Side-chain replacements in a nanobody designed against RsbW

The target was the serine/threonine-protein kinase RsbW from Rikenellaceae.

Target sequence: MKIYKFESDPIILNDIEEIVVHFIKENDIPKALRYKIIVSSLEAITNSIYHGNCCNVQKKVQFGLERRSDRVVVIVEDEGDGFDYAKLPDPTTPDNIENPDGRGVFLMMKLSDYIEFNKKGNRVQLYFNI

Starting nanobody, numbered sequentially like the target: QVQLVESGGGSVQAGGSLRLSCAASGTTVSDLTVGWFRQAPGKEREGVAALYRGFGFTYYADSVKGRFTVSLDNAKNTVYLQMNSLKPEDTALYYCAATEKGRLGFASEEIFDYWGQGTQVTVSA

Here is the predicted structure of the unmutated complex.
């Protein structure tokens, strides 16, 4: 897995497309996955900069890319306290039906085959079947 | 050990309603992501609806959107699938599935660790 480390500065988002395009070319990844990987990676990294590291430019974001035999794995990890899975709202109450804080996770789920957070919630893995 | 038991299946005429129940044991249902799947005879199993805990949203397949509603009852440790305006094509064996992990995906069976035995729904014309 190739890992890139960035400061939590939004300007680094300009570099992500080129990194993914290079990875796709070197690993013979299907072109149909290009925009799915780019957009979901940008969403994950944006969440890490703004929500994970709280715009603290001294905290870093790690961005990892790997081709496995049957899928691509993308890893994004921050130095924040993580997403709190222990506090679960009731999604059937009217106030929780459209939670704007979950919008980024929804997009990552829609573009990938599935995602997985570590227990702390400061690392997300995105899975794309080939 | 997490166990899931579906109930509430049965026979109903087209246009009718049924409510399926998924009772969880061995854990608190509010700690779960719960999905509903169905398998019609001769077809592959398909995702129908899901509750994604901690993110405040639900999923519905296009074929059931507006007719089916998923809900949760913490006191009974149970997830419900309310099925309204039923059609003959809704006839299937319905499964409840769940996971405690942070693994998330739409209509993906791969994310679910625990599965019920299924409950039959039959909708006659």
């Amino acid at each position: 897995m190739k890992i890139y480390k960035f400061e939590s500065d939004p300007i680094i988002l300009n570099d992500i497309e080129e990194i993914v395009v290079h990875f796709i070319k070197e690993n013979d990844i299907p072109k149909a996955l290009r925009y799915k990987i780019i957009v979901s990676s940008l969403e994950a990294i944006t969440n890490s900069i703004y929500h994970g590291n709280c715009c603290n430019v001294q905290k870093k974001v790690q961005f990892g890319l790997e081709r496995r035999s049957d899928r691509v794995v993308v890893i994004v990890e921050d130095e924040g306290d993580g997403f709190d899975y222990a506090k679960l709202p009731d999604p059937t109450t009217p106030d929780n039906i459209e939670n704007p804080d979950g919008r980024g996770v929804f997009l990552m789920m829609k573009l990938s085959d599935y995602i997985e957070f570590n227990k702390k919630g400061n690392r997300v893995q995105l899975y794309f079947n080939i | 050990q997490v166990q899931l038991v579906e109930s509430g299946g049965g026979s109903v005429q087209a246009g009718g309603s049924l409510r399926l129940s998924c009772a969880a044991s061995g854990t608190t249902v509010s700690d779960l992501t719960v999905g509903w799947f169905r398998q019609a005879p001769g077809k592959e199993r398909e995702g129908v609806a899901a509750l994604y805990r901690g993110f405040g949203f639900t999923y519905y397949a296009d074929s059931v959107k507006g007719r089916f509603t998923v809900s949760l009852d913490n006191a009974k440790n149970t997830v419900y699938l309310q099925m309204n305006s039923l059609k003959p094509e809704d006839t299937a064996l319905y499964y409840c599935a769940a996971t405690e992990k942070g693994r998330l995906g739409f209509a993906s069976e791969e994310i679910f660790d625990y599965w019920g035995q299924g409950t039959q729904v039959t909708v006659s014309a």

All structures and binding effects described here were computed, and none was measured.

The first mutant carried leucine in place of Gly102, valine in place of Leu104 and lysine in place of Phe106, all in CDR3, and was predicted to bind better than the starting nanobody. Leu102 added packing against the target's Tyr85 and Phe117, while positions 102 and 104 kept their backbone hydrogen bonds to its Phe117 and Ile115. Val104 still met the target's Met109, but Lys106 gave up the phenylalanine's packing and only grazed the target's Asp113. The pose also shifted, so no single replacement could be credited. This mutant became the incumbent.

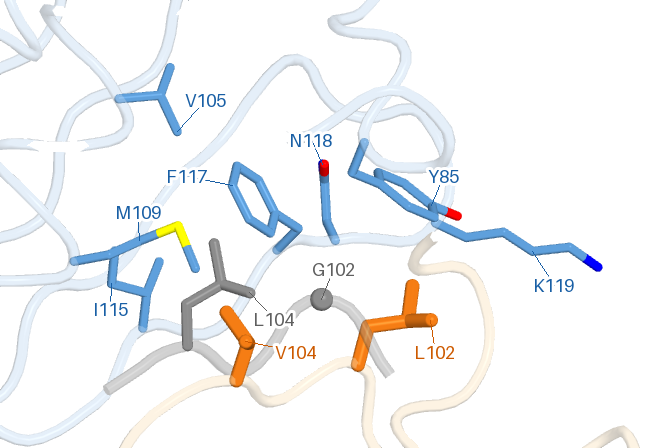
Leu102 and Val104 near the target's Tyr85, Met109, Ile115 and Phe117, with old side chains gray, new ones orange and target residues blue. The close-ups each come from a single predicted structure, whose polar contacts are dashed; the text goes by what most predictions agree on, which may be fewer bonds.

With aspartate in place of Gly54 in CDR2, tryptophan in place of Arg103 and phenylalanine in place of Lys106, computed binding fell sharply, and no reliable pose emerged. In the incumbent, Gly54 made a backbone hydrogen bond to the target's Ala86, and Arg103 a salt bridge to its Glu116. Tryptophan could not supply that charge pairing, one possible cause among several.

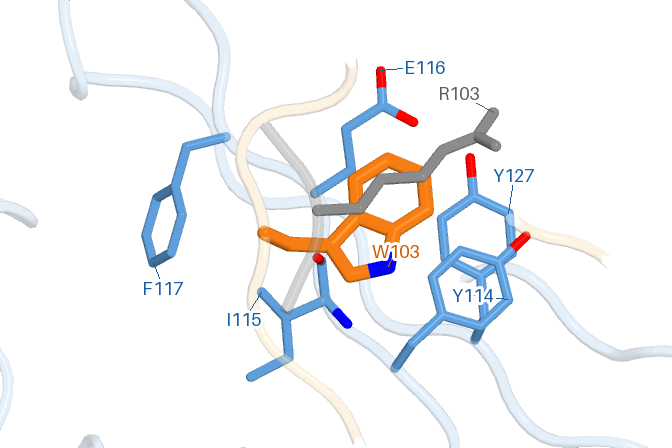
Tryptophan in place of Arg103, laid onto the earlier pose beside the target's Tyr114 and Glu116.

Asparagine in place of Gly56, arginine in place of Lys101 and serine in place of Arg103 weakened the modelled interaction. Arg101 took over the salt bridge to the target's Glu116, but the short Ser103 lost the packing on that residue and Tyr114. Asn56 hardly reached the target. A positive charge nearby apparently did not make up for the long side chain at 103.

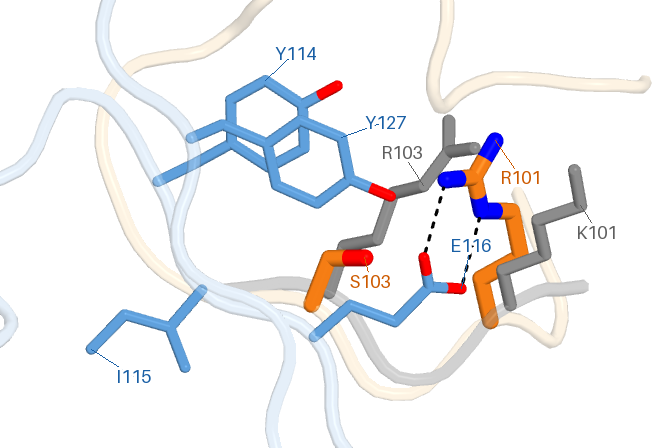
Ser103 and Arg101 with the target's Tyr114, Ile115 and Glu116.

Asparagine in place of Glu110 in CDR3 left computed binding about the same. The glutamate had packed on the target's Tyr114 and hydrogen-bonded to its Asn129; the shorter, neutral amide lost that bond but lay against Arg71 as well as Tyr114. The incumbent was retained.

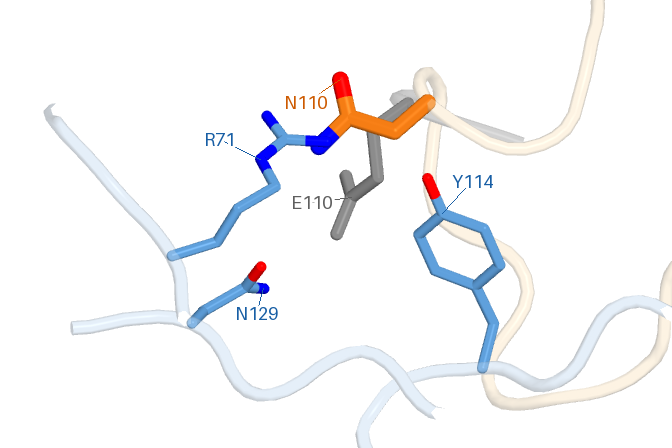
Asparagine in place of Glu110, with the target's Arg71, Tyr114 and Asn129.

A mutant with valine in place of Leu102, tryptophan in place of Arg103 and methionine in place of Glu110 was predicted to bind far worse. It could not be placed with confidence. The replacements shortened the side chain lying on the target's Tyr85 and Phe117 and removed the partners of its Glu116 and Asn129, any of which may have contributed.

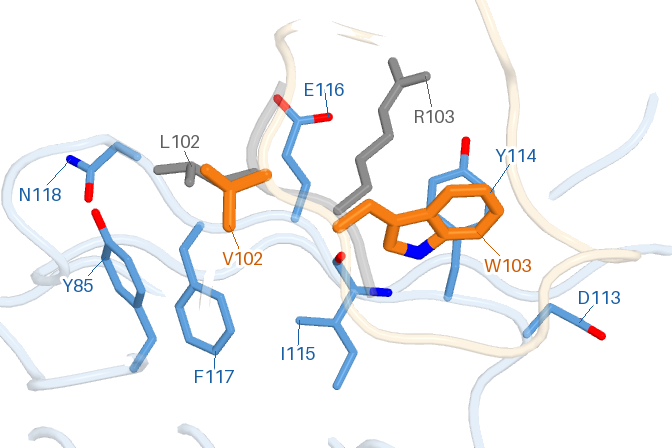
Val102 and Trp103, laid onto the earlier pose near the target's Tyr85, Glu116 and Phe117.

Aspartate in place of Gly54, leucine in place of Phe55 and methionine in place of Val104 made the modelled interaction much weaker, leaving the pose uncertain. Phe55 had rested on the target's Tyr85, Leu88 and Phe117, and Val104 on its Met109. A smaller residue at 55 and a charge beside it may have suited this hydrophobic surface poorly.

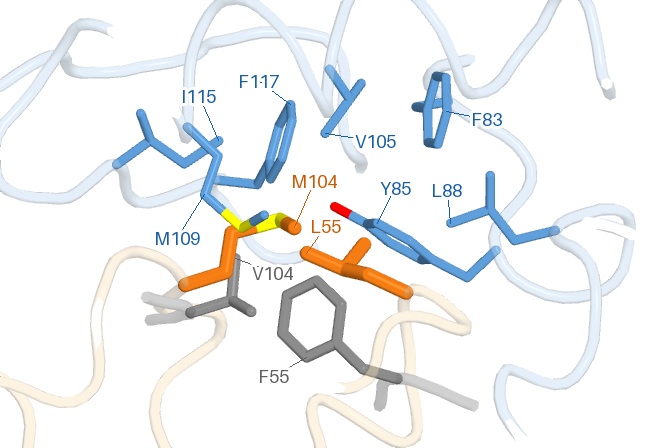
Met104 and Leu55 with the target's Tyr85, Leu88, Met109 and Phe117.

Given asparagine in place of Gly54, phenylalanine in place of Leu102 and alanine in place of Gly105, the nanobody was predicted to bind much worse, without a dependable pose. Gly54 had bonded to the target's Ala86, Leu102 had packed on its Tyr85 and Phe117, and Gly105 had skimmed its Asp113 and Tyr114. Every replacement added bulk, so crowding was possible.

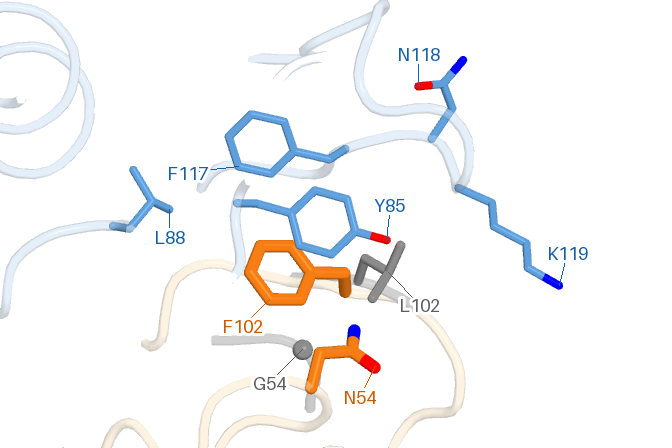
Phe102 and Asn54, laid onto the earlier pose near the target's Tyr85, Leu88 and Phe117.

Leucine in place of Gly54, on its own, lowered computed binding. It traded the backbone hydrogen bond to the target's Ala86 for packing on Tyr85 and Phe117. Meanwhile the nanobody's Phe55 lost contact with Phe117 and its Leu102 with Tyr85, suggesting that the leucine competed with neighbours for the same surface.

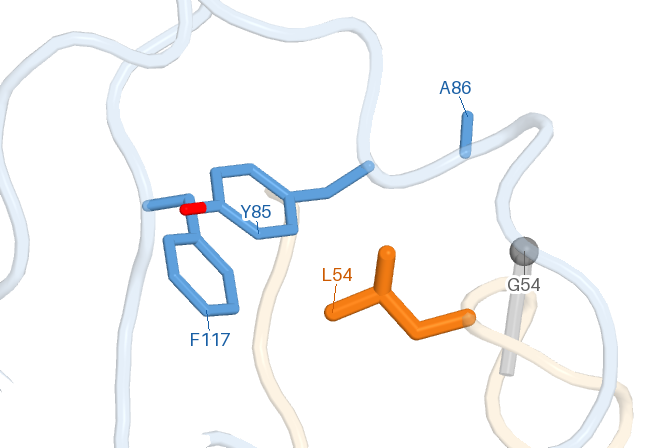
Leucine in place of Gly54 near the target's Tyr85, Ala86 and Phe117, with the old binder laid onto the new pose.

The next mutant combined leucine in place of Gly54, asparagine in place of Glu110 and alanine in place of Ile111, and computed binding went up. Leu54 again packed on the target's Tyr85 and Phe117. Asn110 now hydrogen-bonded to the target's Asp70, Tyr114 and Asn129, with backbone bonds involving Arg71 and Tyr114, and Ala111 stayed against Tyr114. Neither Leu54 nor Asn110 had helped alone. The smaller alanine may have let the loop settle closer, although it was not tested separately. This mutant became the incumbent.

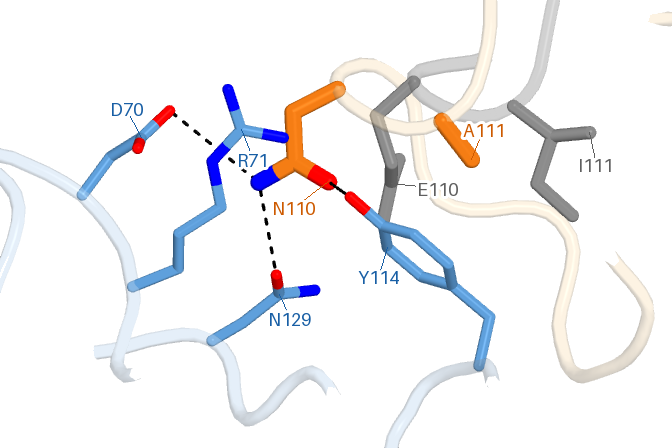
Asn110 and Ala111 with the target's Asp70, Arg71, Tyr114 and Asn129.

The modelled interaction became far weaker with leucine in place of Phe57 in CDR2. The ring had spanned the target's Thr92 and Met109, whereas leucine reached only Met109. The nanobody's Asn110 also lost its bond to Asp70 and its packing on Tyr114, so the ring may have helped seat the whole interface.

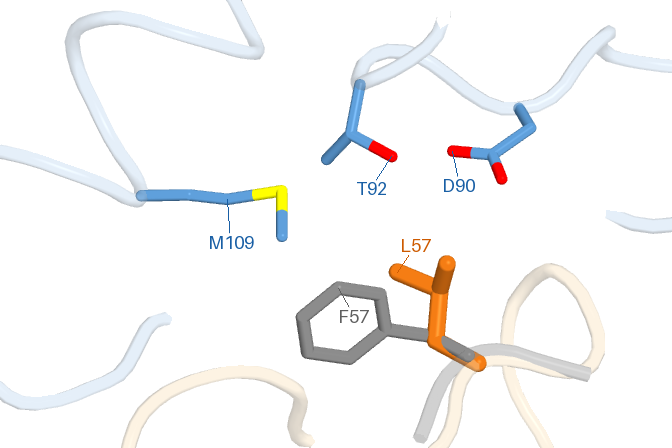
Leucine in place of Phe57, with the target's Asp90, Thr92 and Met109.

Tyrosine in place of Phe55 sharply reduced computed binding and yielded no trustworthy pose. Phe55 had sat among the target's Leu88, Asp90, Pro91 and Val105. Only a hydroxyl was added, which suggested that this largely nonpolar site lacked either room or a hydrogen-bonding partner for it.

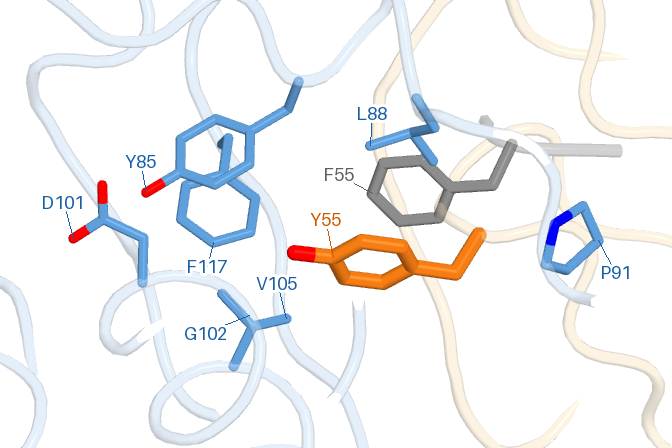
Tyrosine in place of Phe55, with the target's Tyr85, Leu88, Pro91 and Val105.

With proline in place of Arg103, the nanobody was predicted to bind far worse. Proline still packed on the target's Tyr114 and Glu116 but could not form the salt bridge, and the nanobody's Lys106 lost a backbone hydrogen bond to Asp113. Lost charge and a constrained backbone probably outweighed any relief from removing a positive charge near the target's Arg71.

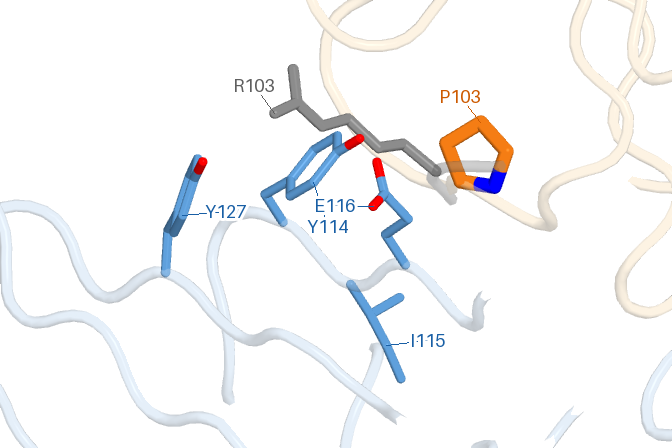
Proline in place of Arg103, with the target's Tyr114, Ile115 and Glu116.

Computed binding dropped steeply with leucine in place of Phe55, asparagine in place of Ser108 and valine in place of Ala111. No pose was convincing. The mutant lacked the ring beside the target's Leu88 and Pro91 and enlarged both small residues lying on its Tyr114, including the serine bonded to Asn129. These effects could not be separated.

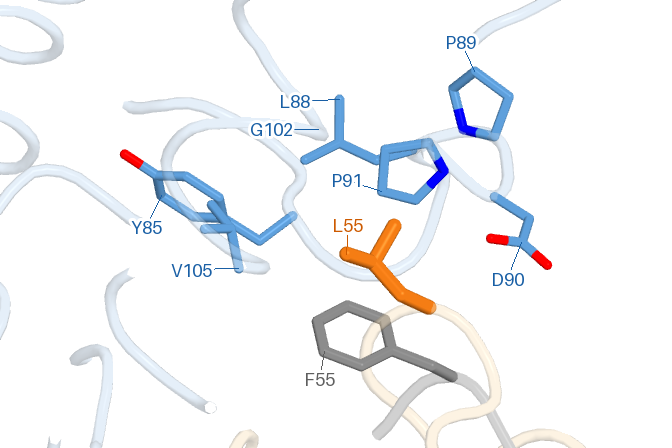
Leucine in place of Phe55, with the target's Leu88, Pro91 and Val105.

Tyrosine in place of Phe57, phenylalanine in place of Leu102 and aspartate in place of Ser108 greatly weakened the modelled interaction, and the pose was unresolved. The original residues had met the target at Thr92 and Met109, at Phe117, and at Tyr114 and Asn129, respectively. Added bulk or polarity at any of these sites could have been responsible.

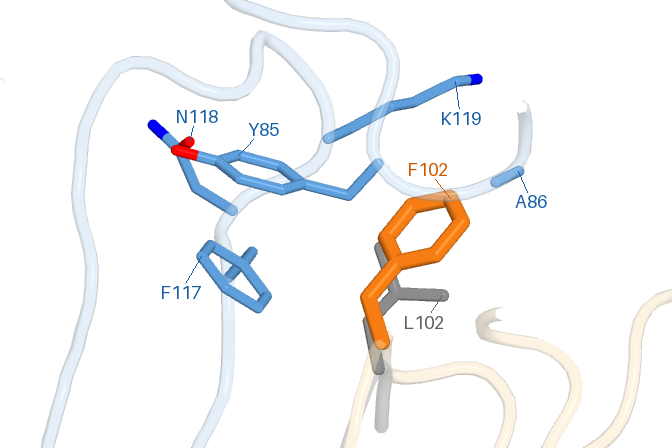
Phenylalanine in place of Leu102, with the target's Tyr85, Phe117 and Lys119.

A mutant with only asparagine in place of Gly56 was predicted to bind better and became the incumbent. Neither residue held a steady contact with the target, so the contacts did not explain the gain. An effect on the shape of CDR2, between Phe55 and Phe57, was conceivable.

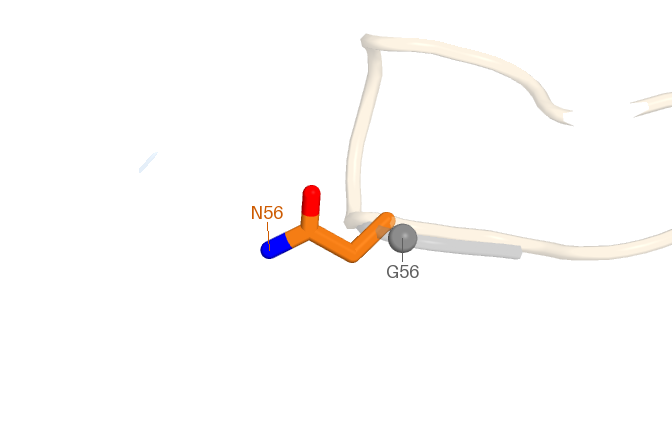
Asparagine in place of Gly56, with no target residue close enough to be drawn.

Serine in place of Arg53 brought computed binding down. Neither side chain touched the target consistently, but the nanobody's Leu54 lost its packing on Tyr85 and Phe117, and its Phe55 lost Pro91. Arg53 may therefore have supported CDR2 indirectly, and it was kept.

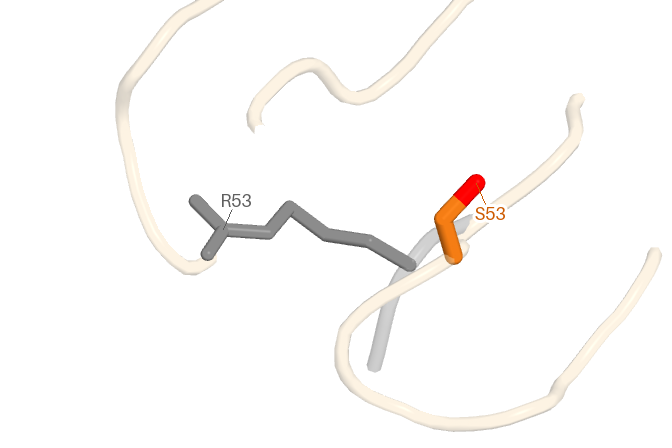
Serine in place of Arg53, with no target residue close enough to be drawn.

The best design overall carried Leu54, Asn56, Leu102, Val104, Lys106, Asn110 and Ala111. It had a confidently modelled interface and was predicted to bind far better than the starting nanobody.

Final sequence: QVQLVESGGGSVQAGGSLRLSCAASGTTVSDLTVGWFRQAPGKEREGVAALYRLFNFTYYADSVKGRFTVSLDNAKNTVYLQMNSLKPEDTALYYCAATEKLRVGKASENAFDYWGQGTQVTVSA

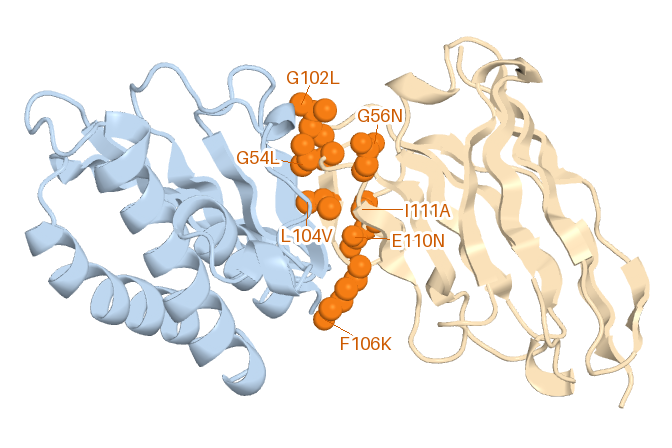
The final complex, with the target pale blue, the binder pale orange and side chains differing from the start as orange spheres.

In CDR2, the predictions favored phenylalanine at 55, against the target's Tyr85, Leu88, Pro91 and Val105, and at 57, across its Thr92 and Met109. Arg53 and Asn56 were preferred despite lacking steady contacts, and Leu54 only alongside Asn110 and Ala111. In CDR3, they favored backbone hydrogen bonds from Leu102, Val104 and Lys106 to the target's Phe117, Ile115 and Asp113, with a long, positive Arg103 pairing with Glu116. Around the target's Tyr114, they favored compact residues: polar Ser108 and Asn110 for hydrogen bonding, and alanine at 111. The clearest replacements to avoid were tyrosine at 55, leucine at 57, proline at 103 and, less severely, serine at 53. Aspartate at 54, leucine at 55, phenylalanine at 102 and tryptophan at 103 repeatedly accompanied large predicted losses, but only in combination with other replacements.